# Side-chain swaps in a minibinder against a Caudoviricetes holin

The target was a holin from Caudoviricetes.

Target sequence: MAQSKAQSLKETITNTGIGMVGSWLITMGCLQLFSTQVAIATSTTILCTVWSISRGYTVRRYFNKQAEKGEIK

Starting binder: DLSPDTNIDIAVLRAQLTIINKFFDDGRGDDKDAIMKSIFKAQVKIFKGIVDLMINGEELTEETINKVADKATEEVLN

Backbone model:
């Protein structure tokens, strides 16, 4: 149970860190590419949403594989 | 059902947009370095707030995550 709680914390911290780095880089790129409030806000929203979906799927698949390996024993 | 990871992503995006919009509303939309520094500061504060919730055993819900993000945004903009 402490191990399961530690694993959940590790997953959340990892996802949060990766997501924030990606979001910051996307926003930096959008600020450099566009000059208007609407263009920056719209592009940031779209790209960060795509990033969030892609990251969530990839990280979830990674951790599901770890759980499957544990079950095979 | 929205996972805590999804709620965190949404809260971070809202924080970033709030900061961007505030700078433009204040006529500082061209100060891109200040915008990025403010967003970074907000992200650090949100990250620390999420970790604090987990250490204290508090549940990561839409409400608690949004509260952390909104506080971080307010602190950065004030």

Every structure and every verdict on binding below is a computed prediction, not a measurement.

## 1. Leu17 and Asn21

With phenylalanine in place of Leu17 and arginine in place of Asn21, the binder was disfavored by the calculation against its parent (the best design so far, here the starting one). Phe17 reached the same target residues as leucine, Ala41 and Thr44, while Arg21 touched target Gln37 without asparagine's hydrogen bond. Binder Leu13 also lost target Thr44, possibly through crowding.

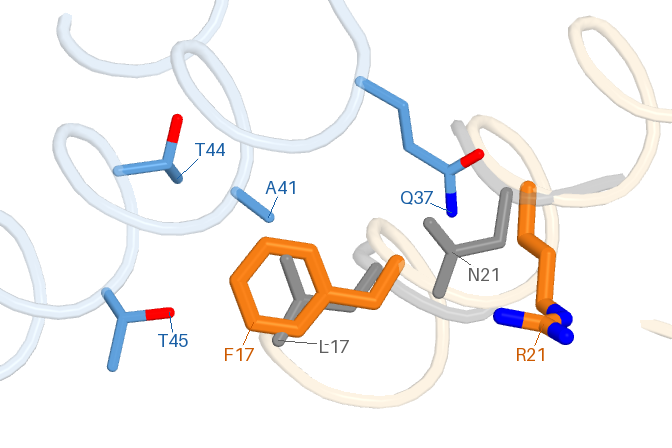
Phenylalanine in place of Leu17 and arginine in place of Asn21, with old side chains gray, new ones orange, and target Gln37, Ala41, Thr44 and Thr45 blue. Here and below, any dashes link polar atoms that lie close in one sampled model; a bond that most other predictions lack is treated as absent in the text.

## 2. Phe24 and Gln43

Tyrosine in place of Phe24 and isoleucine in place of Gln43 left the prediction about level, so the parent stayed. Tyrosine preserved the aromatic packing against target Thr36, Gln37 and Ile40. Ile43 still lay against target Met20 and Trp24, though its hydrocarbon side chain could not reproduce glutamine's hydrogen bond to the Met20 backbone.

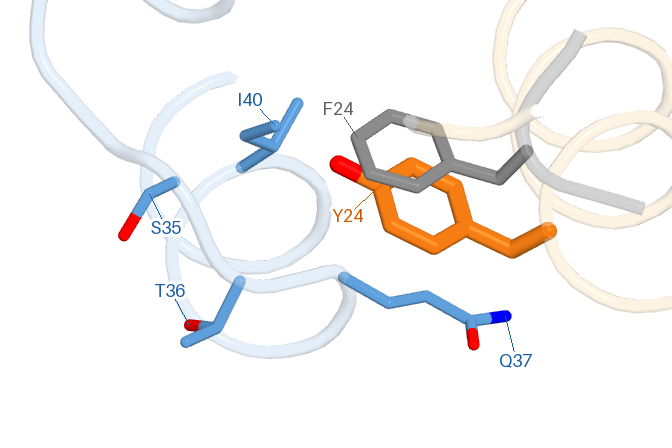
Tyrosine in place of Phe24, beside target Thr36, Gln37 and Ile40.

## 3. Phe24 and Ile46

Arginine in place of Phe24, together with glutamate in place of Ile46, was disfavored. Arg24 kept target Gln37 but gave up Thr36 and Ile40, and binder Ile20 lost Ile40 too. Glu46 only grazed target Met20, where isoleucine had packed. Both swaps brought charge to nonpolar side chains, so either could have been responsible.

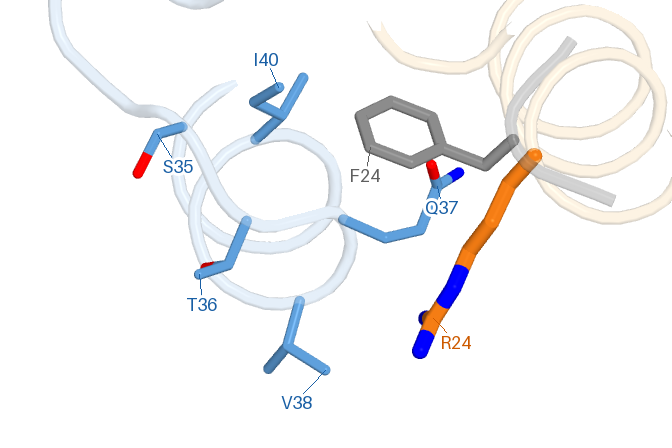
Arginine in place of Phe24, with target Thr36, Gln37 and Ile40.

## 4. Gln16 and Asn21

Leucine in place of both Gln16 and Asn21 made no clear difference. The hydrogen bonds to target Thr27 and Gln37 disappeared: Leu16 merely brushed target Ser23, Thr27 and Thr44, and Leu21 rested against Gln37. Binder Ile39 gained contact with target Thr27. Neither hydrogen bond appeared essential.

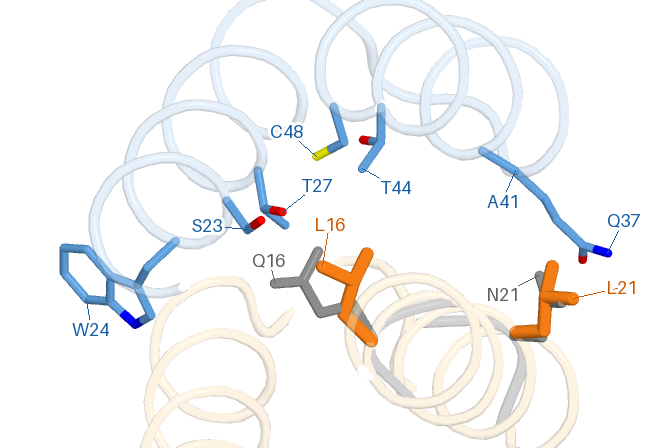
Leucine in place of Gln16 and Asn21, near target Ser23, Thr27, Gln37 and Thr44.

## 5. Asn21 and Gln43

A variant with leucine in place of Asn21 and glutamate in place of Gln43 roughly tied with the parent. Leu21 again traded a hydrogen bond for packing at target Gln37. Glu43 stayed against target Met20 but lost its backbone and the Trp24 contact, bonding instead to target Ser23. That fit a carboxylate, which can accept a hydroxyl's hydrogen but has none to donate.

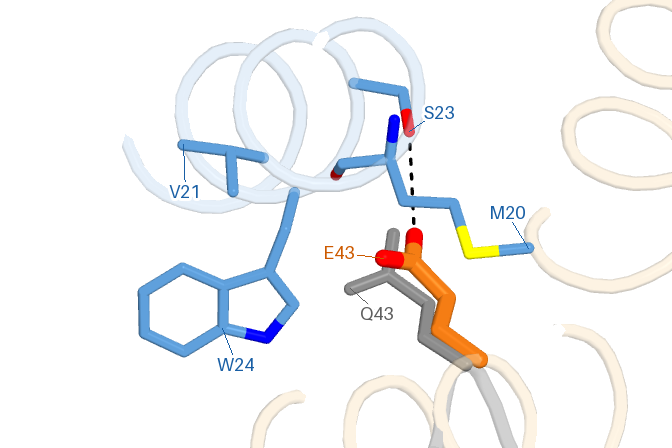
Glutamate in place of Gln43, beside target Met20, Ser23 and Trp24.

## 6. Asp9 and Met36

Serine in place of Asp9 and phenylalanine in place of Met36 were disfavored by the calculation. Aspartate had hydrogen-bonded to target Ser52 and formed a salt bridge with target Arg55; neutral serine offered just a hydrogen bond to Arg55. Phe36 still covered target Trp24 and Met28, but its backbone no longer bonded to Trp24. Either loss might have mattered.

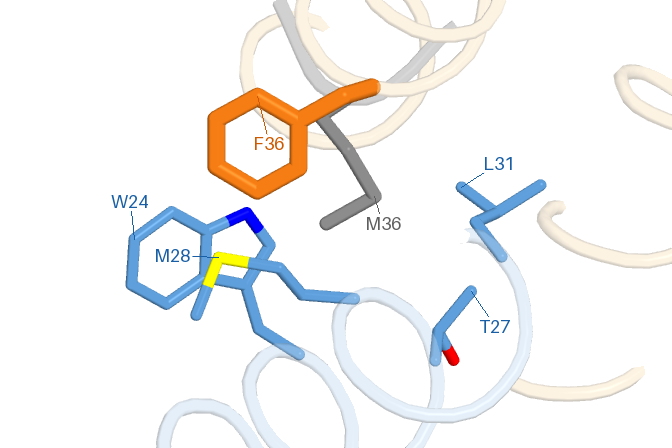
Phenylalanine in place of Met36, with target Trp24, Thr27, Met28 and Leu31.

## 7. Ile8 and Asp9

Next came leucine in place of Ile8 and threonine in place of Asp9, a pairing the calculation disfavored. Leu8 made fuller contact with target Thr16. Thr9 touched target Ser52 and hydrogen-bonded to Arg55, but carried no charge. Binder Asp5 took up a salt bridge with that arginine, apparently without making up for the loss of Asp9.

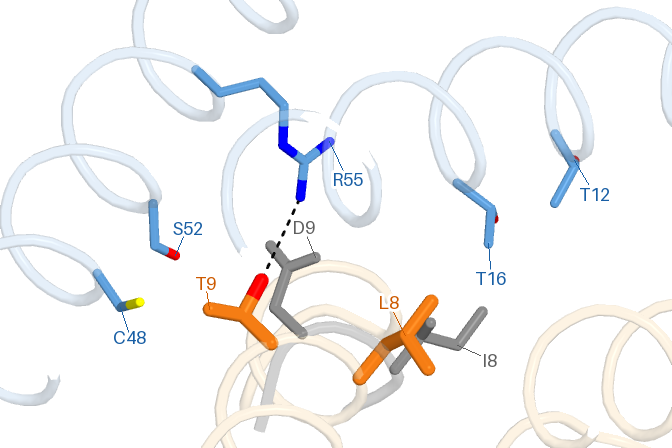
Leucine in place of Ile8 and threonine in place of Asp9, near target Thr16, Ser52 and Arg55.

## 8. Asn21 and Gln43

Aspartate in place of Asn21 with isoleucine in place of Gln43 was neither favored nor disfavored. Asp21 preserved the hydrogen bond to target Gln37, and Ile43 again packed against target Met20 and Trp24 without the backbone bond. Both positions seemed tolerant.

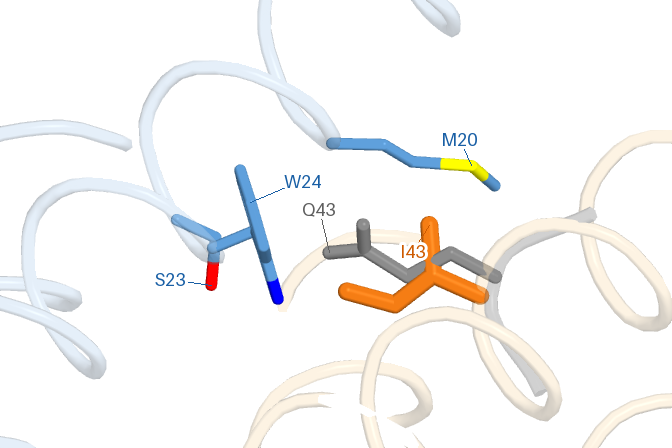
Isoleucine in place of Gln43, beside target Met20, Ser23 and Trp24.

## 9. Asp5 and Asp9

Serine in place of Asp5 and tryptophan in place of Asp9 gave a disfavored variant. Ser5 kept the hydrogen bond to target Asn15 but not the packing. Trp9 spread across target Gly19, Cys48, Thr49, Trp51 and Ser52, while the salt bridge vanished and binder Leu13 lost target Thr44. Broader coverage seemed a poor substitute for a matched charge.

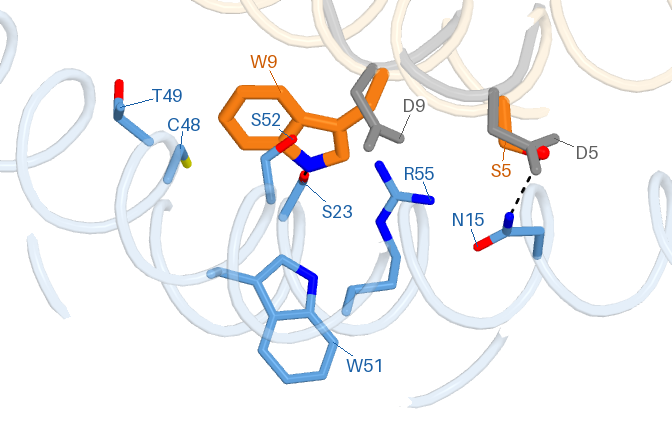
Serine in place of Asp5 and tryptophan in place of Asp9, with target Asn15, Cys48, Trp51, Ser52 and Arg55.

## 10. Asp9 and Leu17

With alanine in place of Asp9 and tyrosine in place of Leu17, the design was disfavored. Ala9 scarcely reached target Ser52 and Arg55. Tyr17 retained target Ala41, but both it and binder Leu13 lost target Thr44. Phenylalanine at 17 had accompanied the same Leu13 loss, suggesting that rings fitted poorly there, although the missing aspartate could also explain the outcome.

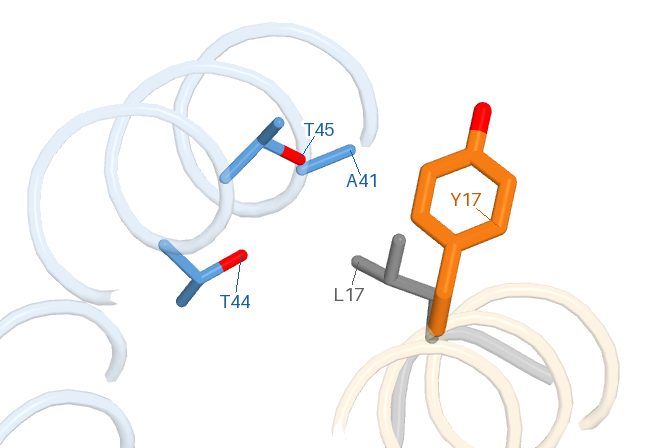
Tyrosine in place of Leu17, beside target Ala41, Thr44 and Thr45.

## 11. Asp5 and Leu60

Asparagine in place of Asp5 and lysine in place of Leu60 came out about even with the parent. Asn5 bonded to and packed against target Asn15 as aspartate had, suggesting that this charge was dispensable. In the binder's loop, Lys60 turned a glancing contact with target Thr12 into a hydrogen bond, to no evident benefit.

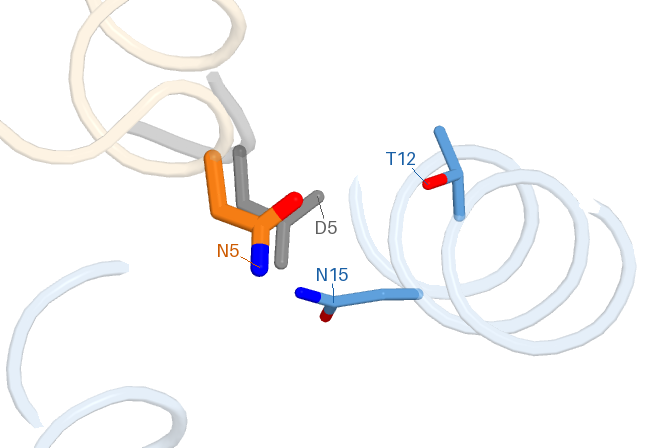
Asparagine in place of Asp5, near target Thr12 and Asn15.

## 12. Phe24 and Leu60

Aspartate in place of Phe24, paired with alanine in place of Leu60, was disfavored by the calculation. Like arginine before it, Asp24 held on to target Gln37 but lost Thr36 and Ile40. Ala60 gave up only a faint contact with target Thr12, making the missing ring the likelier cause.

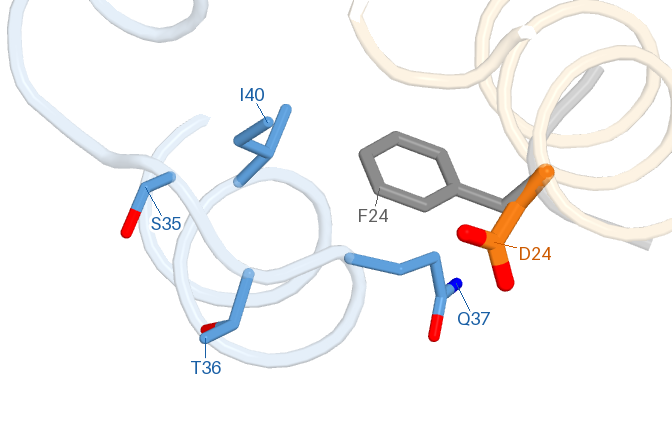
Aspartate in place of Phe24, with target Thr36, Gln37 and Ile40.

## 13. Ile35 and Leu60

Lysine in place of Ile35 and alanine in place of Leu60 were strongly disfavored. The binder could not be placed reliably on the target, so there were no new contacts to read. Ile35 had rested against target Leu31, and a charge at that greasy spot was a plausible cause, though the lysine was never tested alone.

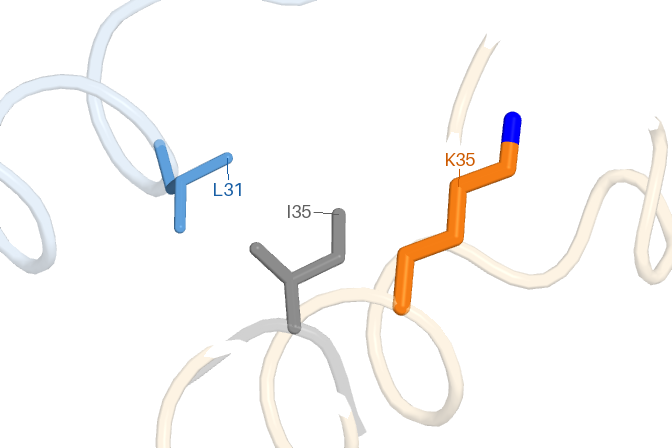
Lysine in place of Ile35, with target Leu31.

## 14. Asp5 and Phe47

Tyrosine in place of Asp5 and leucine in place of Phe47 were favored by the calculation, and this variant became the parent. Where aspartate had engaged just target Asn15, the larger Tyr5 lay along Glu11, Thr12 and Asn15 and hydrogen-bonded to Thr12. Leu47 kept phenylalanine's contacts with target Ile13, Thr16 and Met20, while binder Met54 exchanged target Ile13 for Ser8. Tyrosine's reach may have helped, but the swaps could not be credited separately.

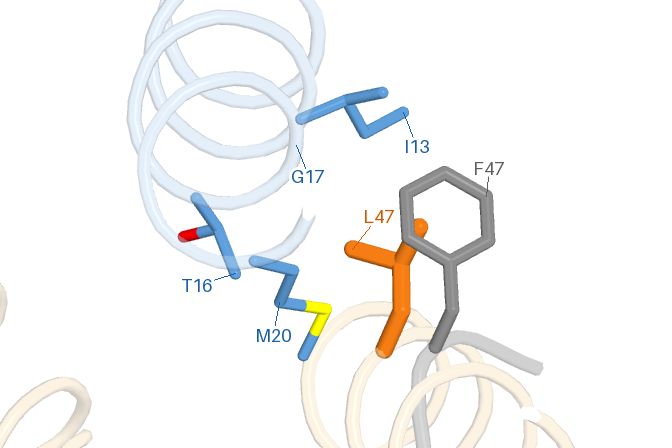
Leucine in place of Phe47, beside target Ile13, Thr16 and Met20.

## 15. Asp1, Gln16, Lys37 and Ile55

This variant combined serine in place of Asp1, methionine in place of Gln16, glycine in place of Lys37 and glutamate in place of Ile55. The calculation favored it, and all four swaps were carried forward. Positions 1 and 37 had no lasting target contact before or after, and Glu55 kept a backbone hydrogen bond to target Lys5. Met16 stayed against target Ser23 but lost the bond to Thr27. Binder Gln43 gained a hydrogen bond to target Ser23, while binder Val12 lost target Met20. These mixed changes did not clearly explain the gain.

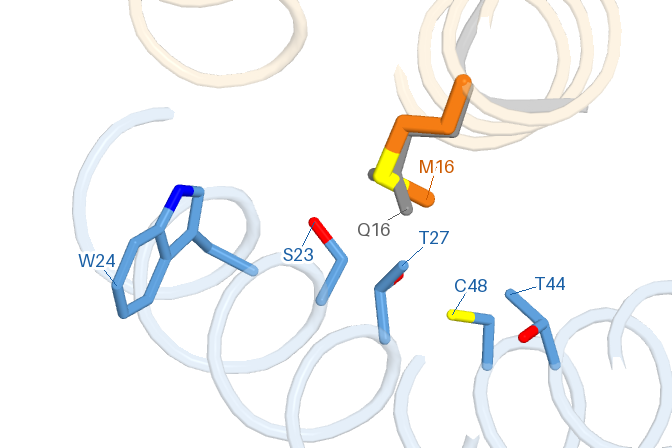
Methionine in place of Gln16, near target Ser23, Trp24 and Thr27.

## 16. Leu2 and Pro4

Proline in place of Leu2 and alanine in place of Pro4 were favored, giving a new parent. Neither position engaged the target steadily in either form, so the contacts offered no explanation. Proline is generally best tolerated at the very start of a helix, and alanine suits helices well, so the benefit may have come from the binder's own fold.

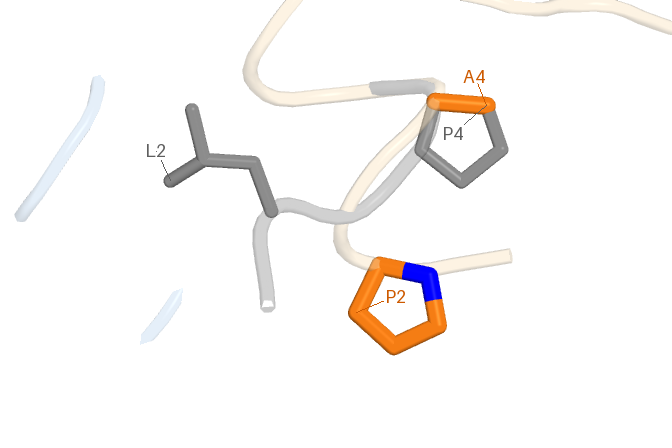
Proline in place of Leu2 and alanine in place of Pro4, with the old binder overlaid on the new pose and no target residue near enough to draw.

## 17. Leu13 and Phe24

With lysine in place of Leu13 and leucine in place of Phe24, the variant was heavily disfavored. Leu13 had nestled against target Thr44, Thr45 and Cys48; lysine kept only Thr45 and added a hydrogen bond to target Thr49. Leu24 lost target Thr36 and Ile40, and binder Ile20 also left Ile40. Thinner packing at both sites probably outweighed the new polar contacts.

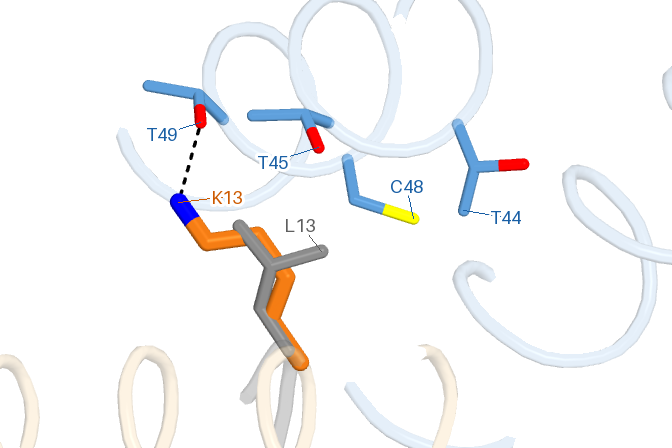
Lysine in place of Leu13, beside target Thr44, Thr45, Cys48 and Thr49.

## 18. Leu47 and Met54

Phenylalanine back in place of Leu47, along with leucine in place of Met54, was disfavored. Phe47 added target Gly17 to its contacts, but Leu54 lost target Ser8. Binder Val51 also came away from target Leu9, and binder Glu55 lost its bond to target Lys5. Either the bulkier ring or the shorter, branched leucine may have loosened this end of the second helix.

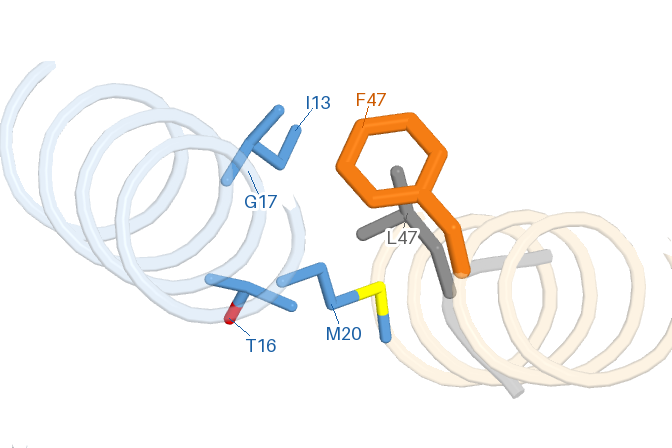
Phenylalanine in place of Leu47, with target Ile13, Thr16, Gly17 and Met20.

## 19. Ile35 and Asn56

Leucine in place of Ile35 and glutamate in place of Asn56 left the prediction essentially unchanged and were not kept. Leu35 met target Leu31 as isoleucine had, consistent with a site that accepted either aliphatic shape. Position 56 made no consistent target contact either way.

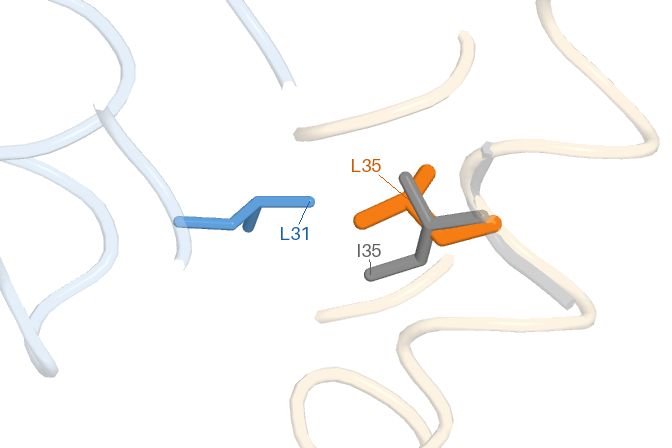
Leucine in place of Ile35, beside target Leu31.

## The resulting design

The best design overall was variant 16, which the calculation strongly favored over the start. It carried the swaps from variants 14, 15 and 16, and its interface was predicted with confidence.

Final binder: SPSAYTNIDIAVLRAMLTIINKFFDDGRGDDKDAIMGSIFKAQVKILKGIVDLMENGEELTEETINKVADKATEEVLN

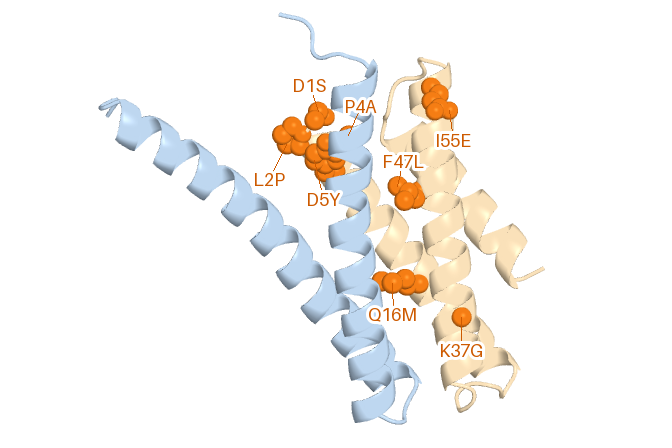
The final complex, with the target pale blue, the binder pale orange and side chains that differ from the start as orange spheres.

## What this target wants from a binder

The predictions favored a largely nonpolar face across two helices, with a well-placed charge. That charge was binder Asp9, paired with target Arg55 and Ser52. Every variant that replaced it was disfavored, although swaps always came in groups, so each preference here is an inference.

Elsewhere on the first helix, the predictions favored an aromatic ring at 24 against target Thr36, Gln37 and Ile40, and leucines at 13 and 17 along the target stretch from Ala41 to Cys48. The best design also laid Tyr5 against target Thr12 and Asn15, with aliphatic Val12 and Ile20 meeting target Met20 and Ile40.

On the second helix, the favored pattern was isoleucine or leucine at 35 against target Leu31, with binder Met36 and Ile39 on target Trp24 and binder Ile46 and Leu47 on target Met20. Binder Val51 and Met54 extended that nonpolar strip to target Leu9. Binder positions 16, 21 and 43 accepted both polar and nonpolar side chains.

The predictions argued against removing the charge at 9, losing the ring at 24, putting rings at 17, or introducing charge at 13, 35 or 46. An added hydrogen bond or wider contact was not enough to improve predicted binding when the salt bridge or established packing was lost along the way.